# Designing a minibinder against GlpE

The target is the thiosulfate sulfurtransferase GlpE from Eubacteriales.

Target sequence: MSITSLNSNTVKLMIEENQFDLIIDLRTEDNYEKGHLQGAINIPINQIPDKIDFLNSYKDKKILLYCGIGSQSKSACKVLALNGFEYLYSLYKGIKDYKYSLEY

Starting binder sequence: DEEEEEEEEEEEEEEDDEEDIFKRIEFLLDKMFDLLKIFKDRGDEEQQDPAERLLFYMIGEIDEADDVEQYRKLYKALRKFVKKARKVLEESQQ

A model of the two together, with the target as the first chain:
Amino acid sequence: MSITSLNSNTVKLMIEENQFDLIIDLRTEDNYEKGHLQGAINIPINQIPDKIDFLNSYKDKKILLYCGIGSQSKSACKVLALNGFEYLYSLYKGIKDYKYSLEY
Amino acid sequence: DEEEEEEEEEEEEEEDDEEDIFKRIEFLLDKMFDLLKIFKDRGDEEQQDPAERLLFYMIGEIDEADDVEQYRKLYKALRKFVKKARKVLEESQQ
Repeated sequence: MSITSLNSNTVKLMIEENQFDLIIDLRTEDNYEKGHLQGAINIPINQIPDKIDFLNSYKDKKILLYCGIGSQSKSACKVLALNGFEYLYSLYKGIKDYKYSLEY
Repeated sequence: DEEEEEEEEEEEEEEDDEEDIFKRIEFLLDKMFDLLKIFKDRGDEEQQDPAERLLFYMIGEIDEADDVEQYRKLYKALRKFVKKARKVLEESQQ
């Protein structure tokens, strides 16, 4: 199992190449609606435990988690790794430092 | 009748600046990860769920905290949980 912190450019390229099986925006619904990474779904971080059955189907898949500044997503990856998730990625410095097109 | 938890909180230094309290929170988060791993290795699902929920809650609240007093509240809550989790672990050992 691995946790990899990716910079903004690498995340953009991997999204364009469809390399993530799941992209999770850990921010609030309000922030998600104001702009999120292309293809991201919103699971506010405090709701992750409630979505564990859904997430368990992705344990062997590539999952990108991101938040506003990067610290939450890195920590969330650690907890998921303890739950047997194998390929975890976080966006370094979060979406605030992401310089590319967002989805609405 | 039992007042064990409250006496232990009064020994903490509460006048640390924001940087010091953040380092203390990080230390306790690392302890929480260690405890969660122990509970998972033992198959103790009764302790796993509250620990995971608290971890996700704390991670979220740290990002939303605006000042030192909010960080102090989070630190105190985290410390209480870590102490309780350690007591549960000690009581279950032979």

All structures and binding outcomes here are computed predictions, and none comes from an experiment.

## Variant 1: F22R/L55F/D63E

Changing the binder by F22R/L55F/D63E is predicted to improve binding greatly, and the result becomes the working design. On binder helix 3, D63 meets only target Q72, while the longer E63 also reaches target C67 and hydrogen-bonds to the backbone of G68. F55 keeps the leucine's contact with target V79 and adds S75. On helix 2, R22 grazes target I69, where the phenylalanine had no steady contact. Extra reach plausibly helps, but no single change can take the credit.

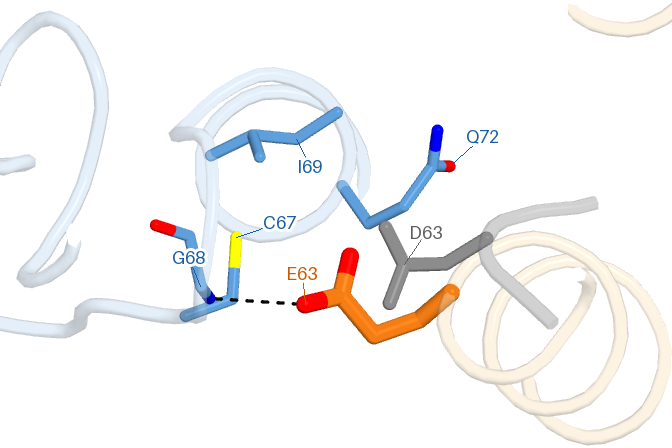
D63E near target C67, G68, I69 and Q72, with the old side chain gray, the new one orange and target residues blue. Only one of the repeated predictions is pictured each time, with dashes for its possible hydrogen bonds; a bond that most other predictions lack is treated as absent in the text.

## Variant 2: F33I

With F33I, predicted binding is improved, and the change is kept. The phenylalanine on binder helix 2 lies against target K78, V79 and L82. Isoleucine gives up L82 but keeps the others, and binder L36 now reaches V79. A smaller hydrophobic side chain may let the helix settle better around this valine.

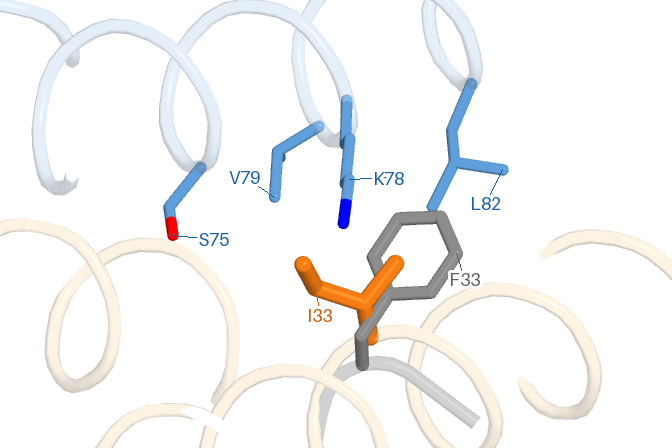
F33I with target S75, K78, V79 and L82.

## Variant 3: E52Q/F55I

E52Q/F55I leaves predicted binding essentially unchanged, so the working design stands. Like the glutamate, binder Q52 rests on target V79 and hydrogen-bonds to N83, an interaction that needs no charge. Binder I55 only brushes V79 and loses the ring's contact with target S75. The pair is tolerated, although opposing effects could be cancelling.

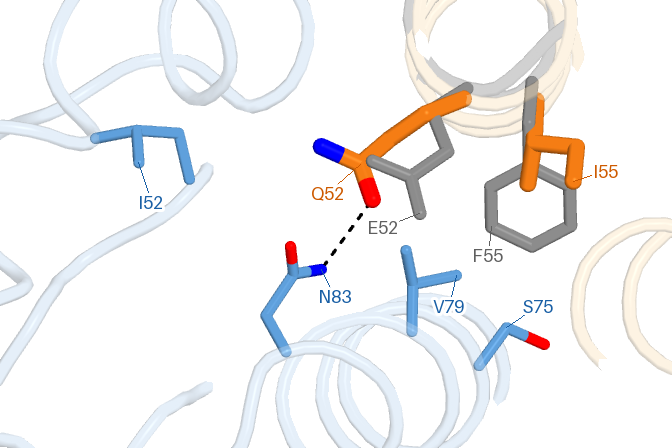
E52Q and F55I beside target I52, S75, V79 and N83.

## Variant 4: E52W/F56Y/E63W

Predicted binding is sharply reduced by E52W/F56Y/E63W, and the variant is dropped. Binder W52 spreads over target P49, I52 and V79 but loses the hydrogen bond to N83. W63 trades target C67 and the G68 backbone bond for I45, S71 and Q72. Y56 keeps the phenylalanine's contacts, adding target I45 and a hydrogen bond to the A76 backbone. The added bulk may be a poor exchange for the lost polar anchors.

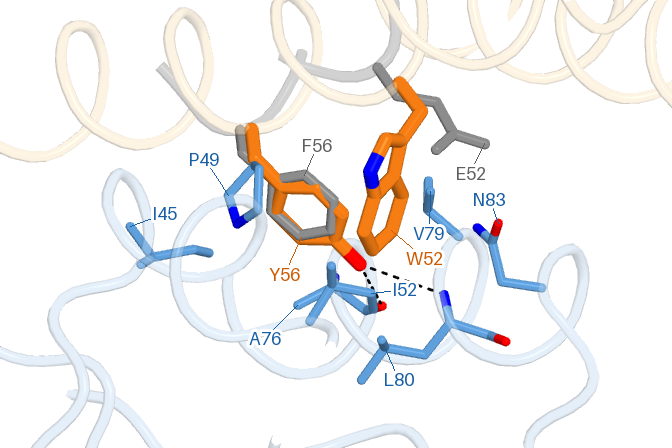
F56Y and E52W among target I45, P49, I52, A76, V79, L80 and N83.

## Variant 5: K37E/K40S

K37E/K40S is predicted to impair binding severely and is not adopted. Both lysines on binder helix 2 lean on target L82, and K40 also contacts and hydrogen-bonds to N83. E37 still touches L82, but the short S40 makes only a hydrogen bond to its backbone. The loss of lysine's long hydrocarbon stem at 40 could matter, as could the more negative charge.

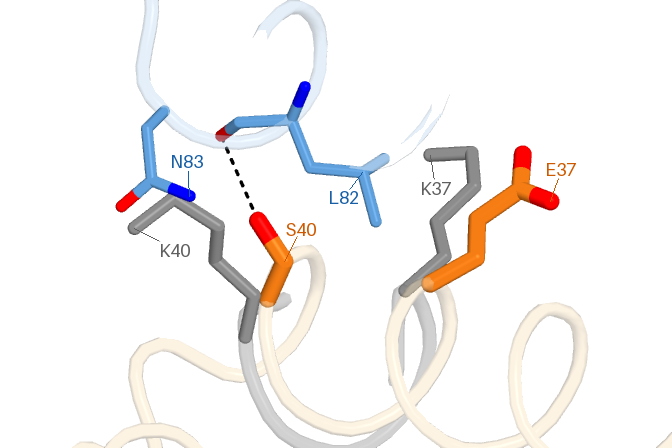
K40S and K37E next to target L82 and N83.

## Variant 6: D30E/K40H/I62L

Predicted binding is reduced with D30E/K40H/I62L, so the working design stays. Binder E30 preserves the aspartate's salt bridge to target K78. H40 loses the lysine's hold on target N83 and scarcely meets L82, while L62 makes weaker contact with target Q72 than isoleucine does. Either loosened contact could contribute.

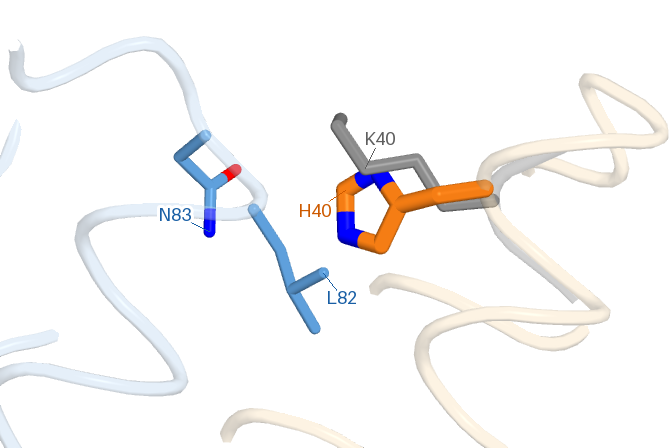
K40H next to target L82 and N83.

## Variant 7: E52K/F55V

The pair E52K/F55V is predicted to impair binding strongly and is discarded. Binder K52 retains the contact with target V79 and the hydrogen bond to N83, while V55 loses target S75 and only grazes V79. These contacts resemble those of the tolerated E52Q/F55I, so they do not explain the drop. The reversed charge and the still smaller residue at 55 are both candidates.

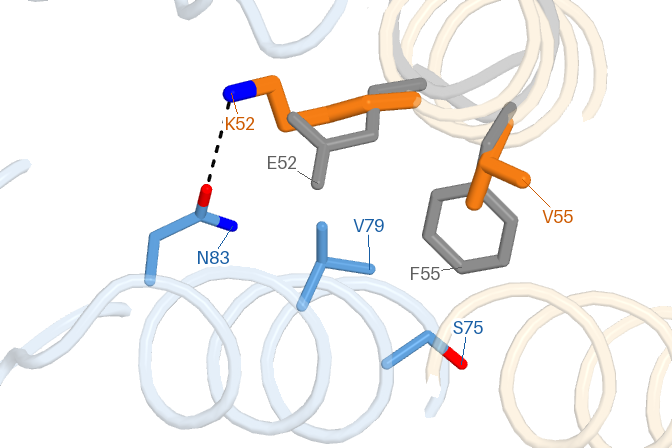
E52K and F55V beside target S75, V79 and N83.

## Variant 8: D44L/P50L

D44L/P50L is predicted to improve binding, and both changes enter the working design. Binder position 44 lies in a loop and 50 in helix 3, and neither makes steady target contact before or after. Contacts therefore offer no explanation. Leucine suits a helix better than proline does, so an effect on the binder's own fold is possible.

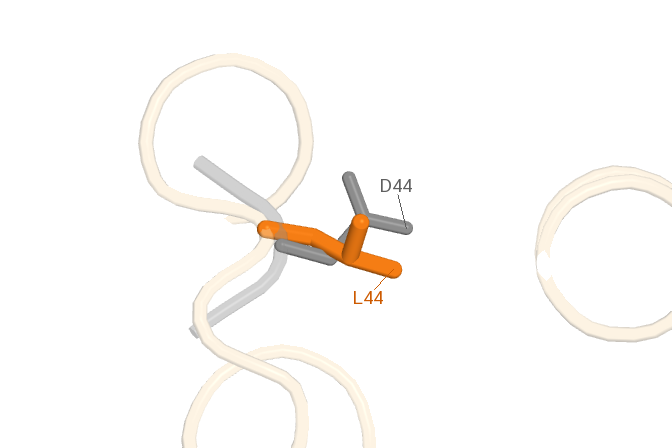
D44L, with no target residue close enough to be drawn.

## Variant 9: E52M/E63D

With E52M/E63D, predicted binding is greatly reduced, and neither change is kept. Binder M52 touches target I52, V79 and N83 but loses the hydrogen bond to N83. The shortened D63 gives up target C67 and the hydrogen bonds to G68 and Q72. Salt bridges from binder D30 to target K78 and from binder R53 to target D50 also disappear. This widespread loss of polar contacts probably contributes.

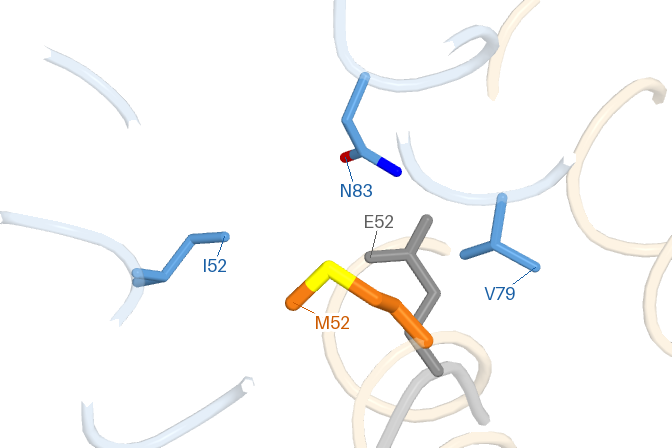
E52M with target I52, V79 and N83.

## Variant 10: I59A

Predicted binding is about the same after I59A, and the working design keeps isoleucine. On binder helix 3, I59 touches target I45, Q72, S75 and A76, whereas alanine reaches only I45. Binder I33 picks up S75, perhaps compensating. A residue can touch much of the site without being essential.

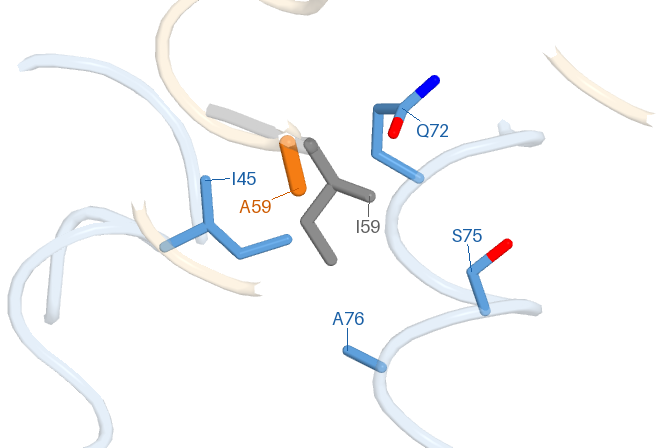
I59A among target I45, Q72, S75 and A76.

## Variant 11: I62V

On its own, I62V is predicted to impair binding, and this variant is set aside. Binder I62 rests against target Q72, while valine, one carbon shorter, makes no steady contact. In these surroundings, the extra reach appears useful.

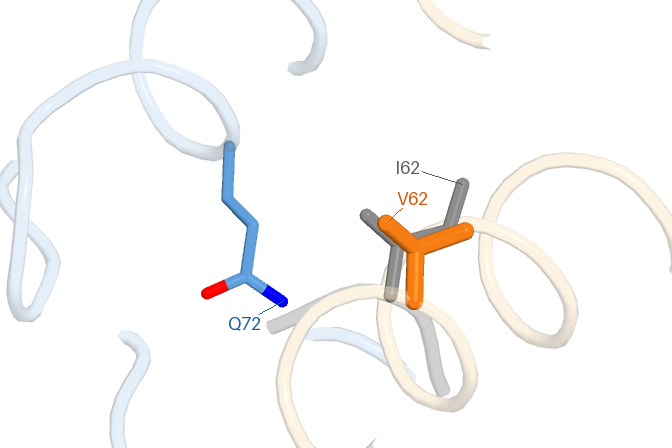
I62V beside target Q72.

## Variant 12: K37F

K37F greatly reduces predicted binding and is not carried forward. Both side chains contact target L82, yet with the ring present, binder I59 loses target S75 and A76, and binder I62 loses Q72. The bulkier residue may shift how the binder sits, or the lost charge may matter. A hydrophobic neighbor on the target does not guarantee that an aromatic residue will help.

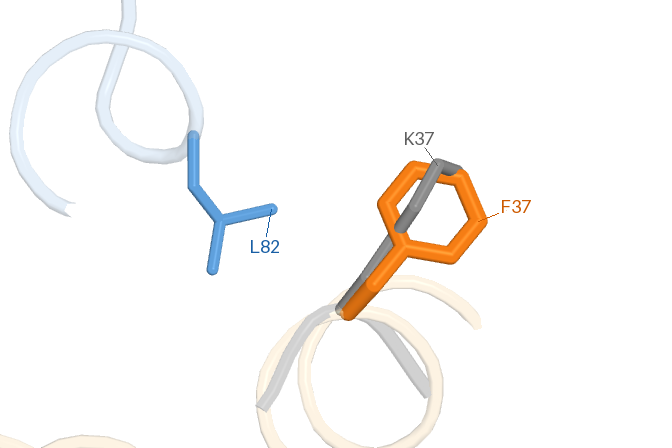
K37F beside target L82.

## Variant 13: I33F/Y57V/E63T

I33F/Y57V/E63T is predicted to impair binding markedly, leaving the working design in place. Binder F33 meets target K78 and V79 as isoleucine does, but binder L36 loses V79, reversing its gain in variant 2. Position 57 only brushes target N46 with either residue. T63 loses target C67 and the hydrogen bonds to G68 and Q72, again suggesting that a short side chain cannot serve here.

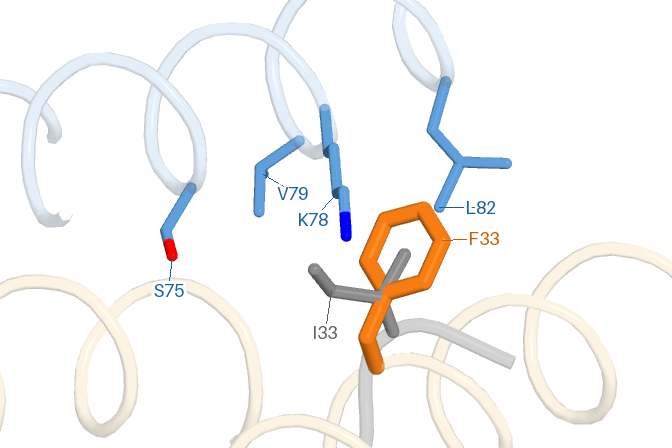
I33F with target S75, K78, V79 and L82.

## Variant 14: D20E/E52M

Predicted binding is much reduced by D20E/E52M, which is dropped. Binder position 20 has no steady target contact with either acid. M52 stays on target V79 but loses the N83 hydrogen bond, and binder I59 and I62 lose contacts further along the helix. Methionine is the likelier cause, since D20E is conservative and off the interface, though it is not tested alone.

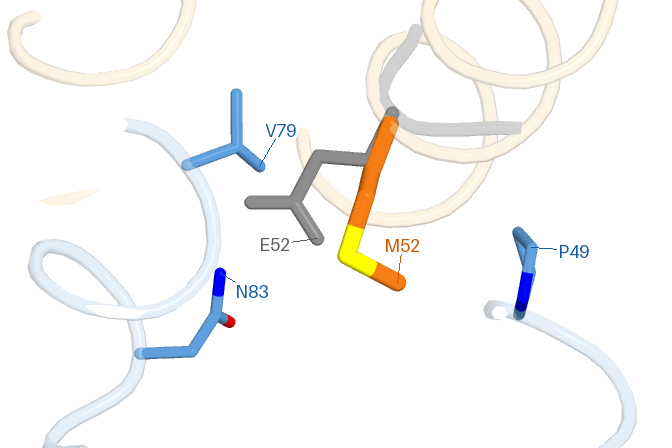
E52M near target P49, V79 and N83.

## Variant 15: L29I/L36R

L29I/L36R is predicted to impair binding heavily and is not retained. Binder L29 lightly touches target Q72 and S75, and I29 brushes only S75. R36 exchanges the leucine's contact with target V79 for a hydrogen bond to N83, while binder K40 loses target L82. A charged group may fit poorly beside this hydrophobic patch, even with a new hydrogen bond.

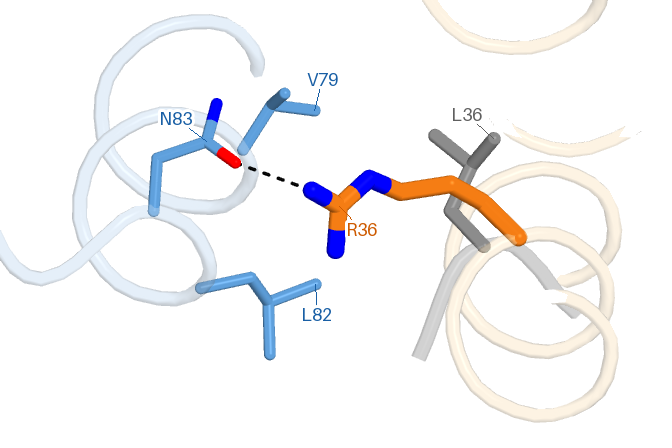
L36R near target V79, L82 and N83.

## Variant 16: L29Q/I62V

Predicted binding is improved by L29Q/I62V, which becomes the working design. Where binder L29 only grazes target Q72 and S75, glutamine hydrogen-bonds to both, matching an amide to polar partners. Binder V62 now contacts Q72, and binder I33 gains S75. Since I62V alone reduces predicted binding in the same background, the gain points to L29Q.

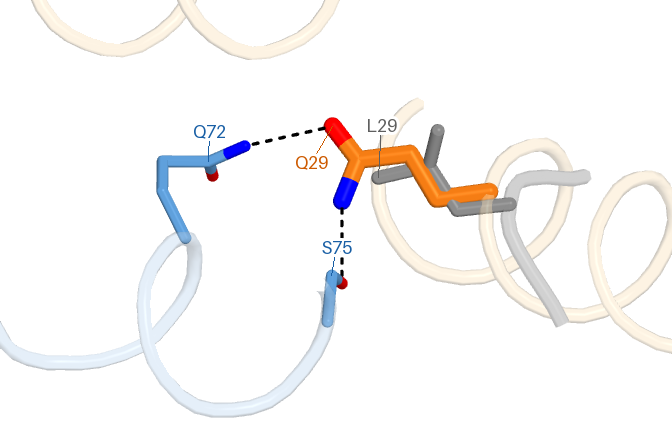
L29Q with target Q72 and S75.

## Variant 17: E52M/E64R

E52M/E64R brings a large reduction in predicted binding and is discarded. Binder M52 again keeps target V79 without the N83 hydrogen bond. Binder E64 lies against target T28, whereas R64 only skims T28 and N46. Binder Q29 also loses its bond to target S75. The repeated drops with M52 implicate methionine, although another change always accompanies it.

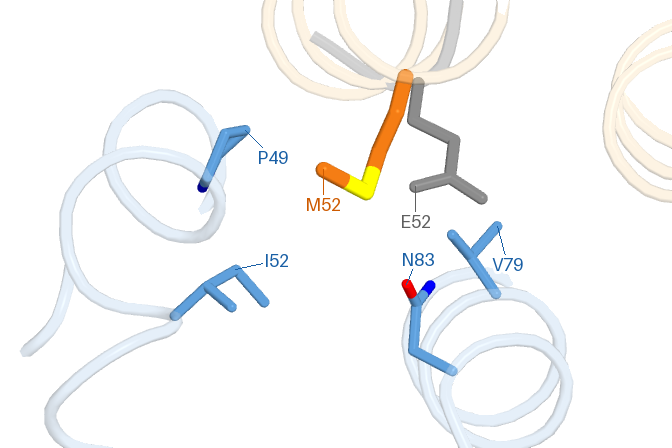
E52M near target P49, I52, V79 and N83.

## Variant 18: R53S/G60P

The changes R53S/G60P are predicted to impair binding substantially, and neither is adopted. Binder R53 lies across target P49 and forms a salt bridge with D50, while serine loses the bridge and hardly reaches P49. Binder position 60 has only glancing contacts either way, but proline can distort a helix. That might explain why binder E63 loses its bond to the target G68 backbone.

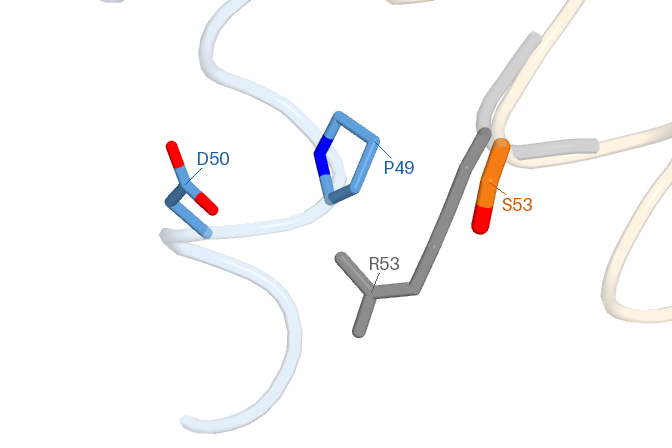
R53S beside target P49 and D50.

## Variant 19: E12P

E12P leaves predicted binding effectively unchanged, and the working design remains as it is. Position 12 sits in binder helix 1, and neither residue makes steady target contact, which probably explains why even proline is tolerated.

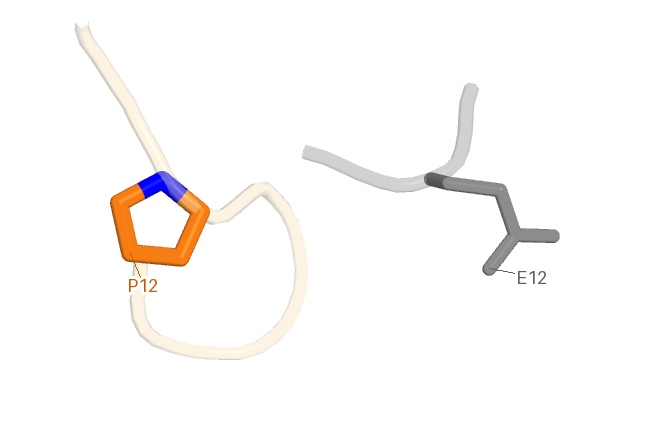
E12P, with the old binder laid onto the new pose and no target residue close enough to be drawn.

## The final design

The best design is variant 16, which carries F22R/L29Q/F33I/D44L/P50L/L55F/I62V/D63E. Its predicted binding is greatly improved over the start, and its interface is modelled with confidence.

Final binder sequence: DEEEEEEEEEEEEEEDDEEDIRKRIEFLQDKMIDLLKIFKDRGLEEQQDLAERLFFYMIGEVEEADDVEQYRKLYKALRKFVKKARKVLEESQQ

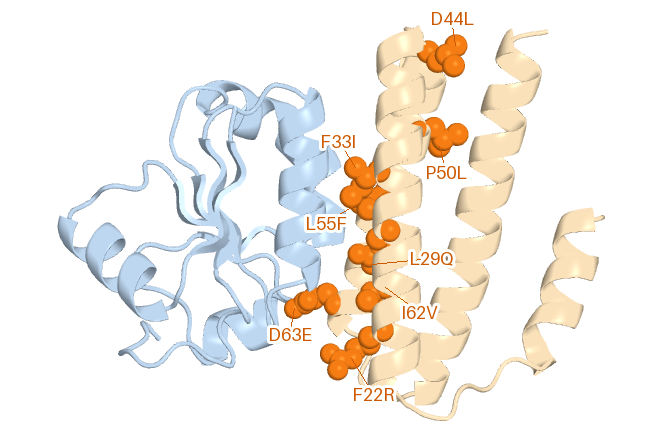
The whole final complex, with the target pale blue, the binder pale orange and side chains that differ from the start as orange spheres.

## What GlpE wants from a binder

The predictions favor a hydrophobic center around target V79, supplied by binder I33, L36, F55 and F56, with F56 also covering target I48, P49 and A76. Isoleucine is preferred to phenylalanine at binder position 33. Position 59 tolerates alanine, and 55 tolerates isoleucine alongside E52Q.

Around this center, the predictions favor polar side chains long enough to reach their partners. Binder Q29 bonds to target Q72 and S75, binder E63 to the target G68 backbone, and glutamate or glutamine at binder position 52 to target N83. The favored design also keeps binder K37 and K40 against target L82, with salt bridges from binder D30 to target K78 and binder R53 to target D50.

On the binder, the predictions argue against phenylalanine at 37 and against valine at 62 without Q29. Less certainly, because these changes come in combinations, they disfavor methionine, tryptophan or lysine at 52, short or bulky residues at 63, arginine at 36, replacement of K40 or R53, and proline at 60.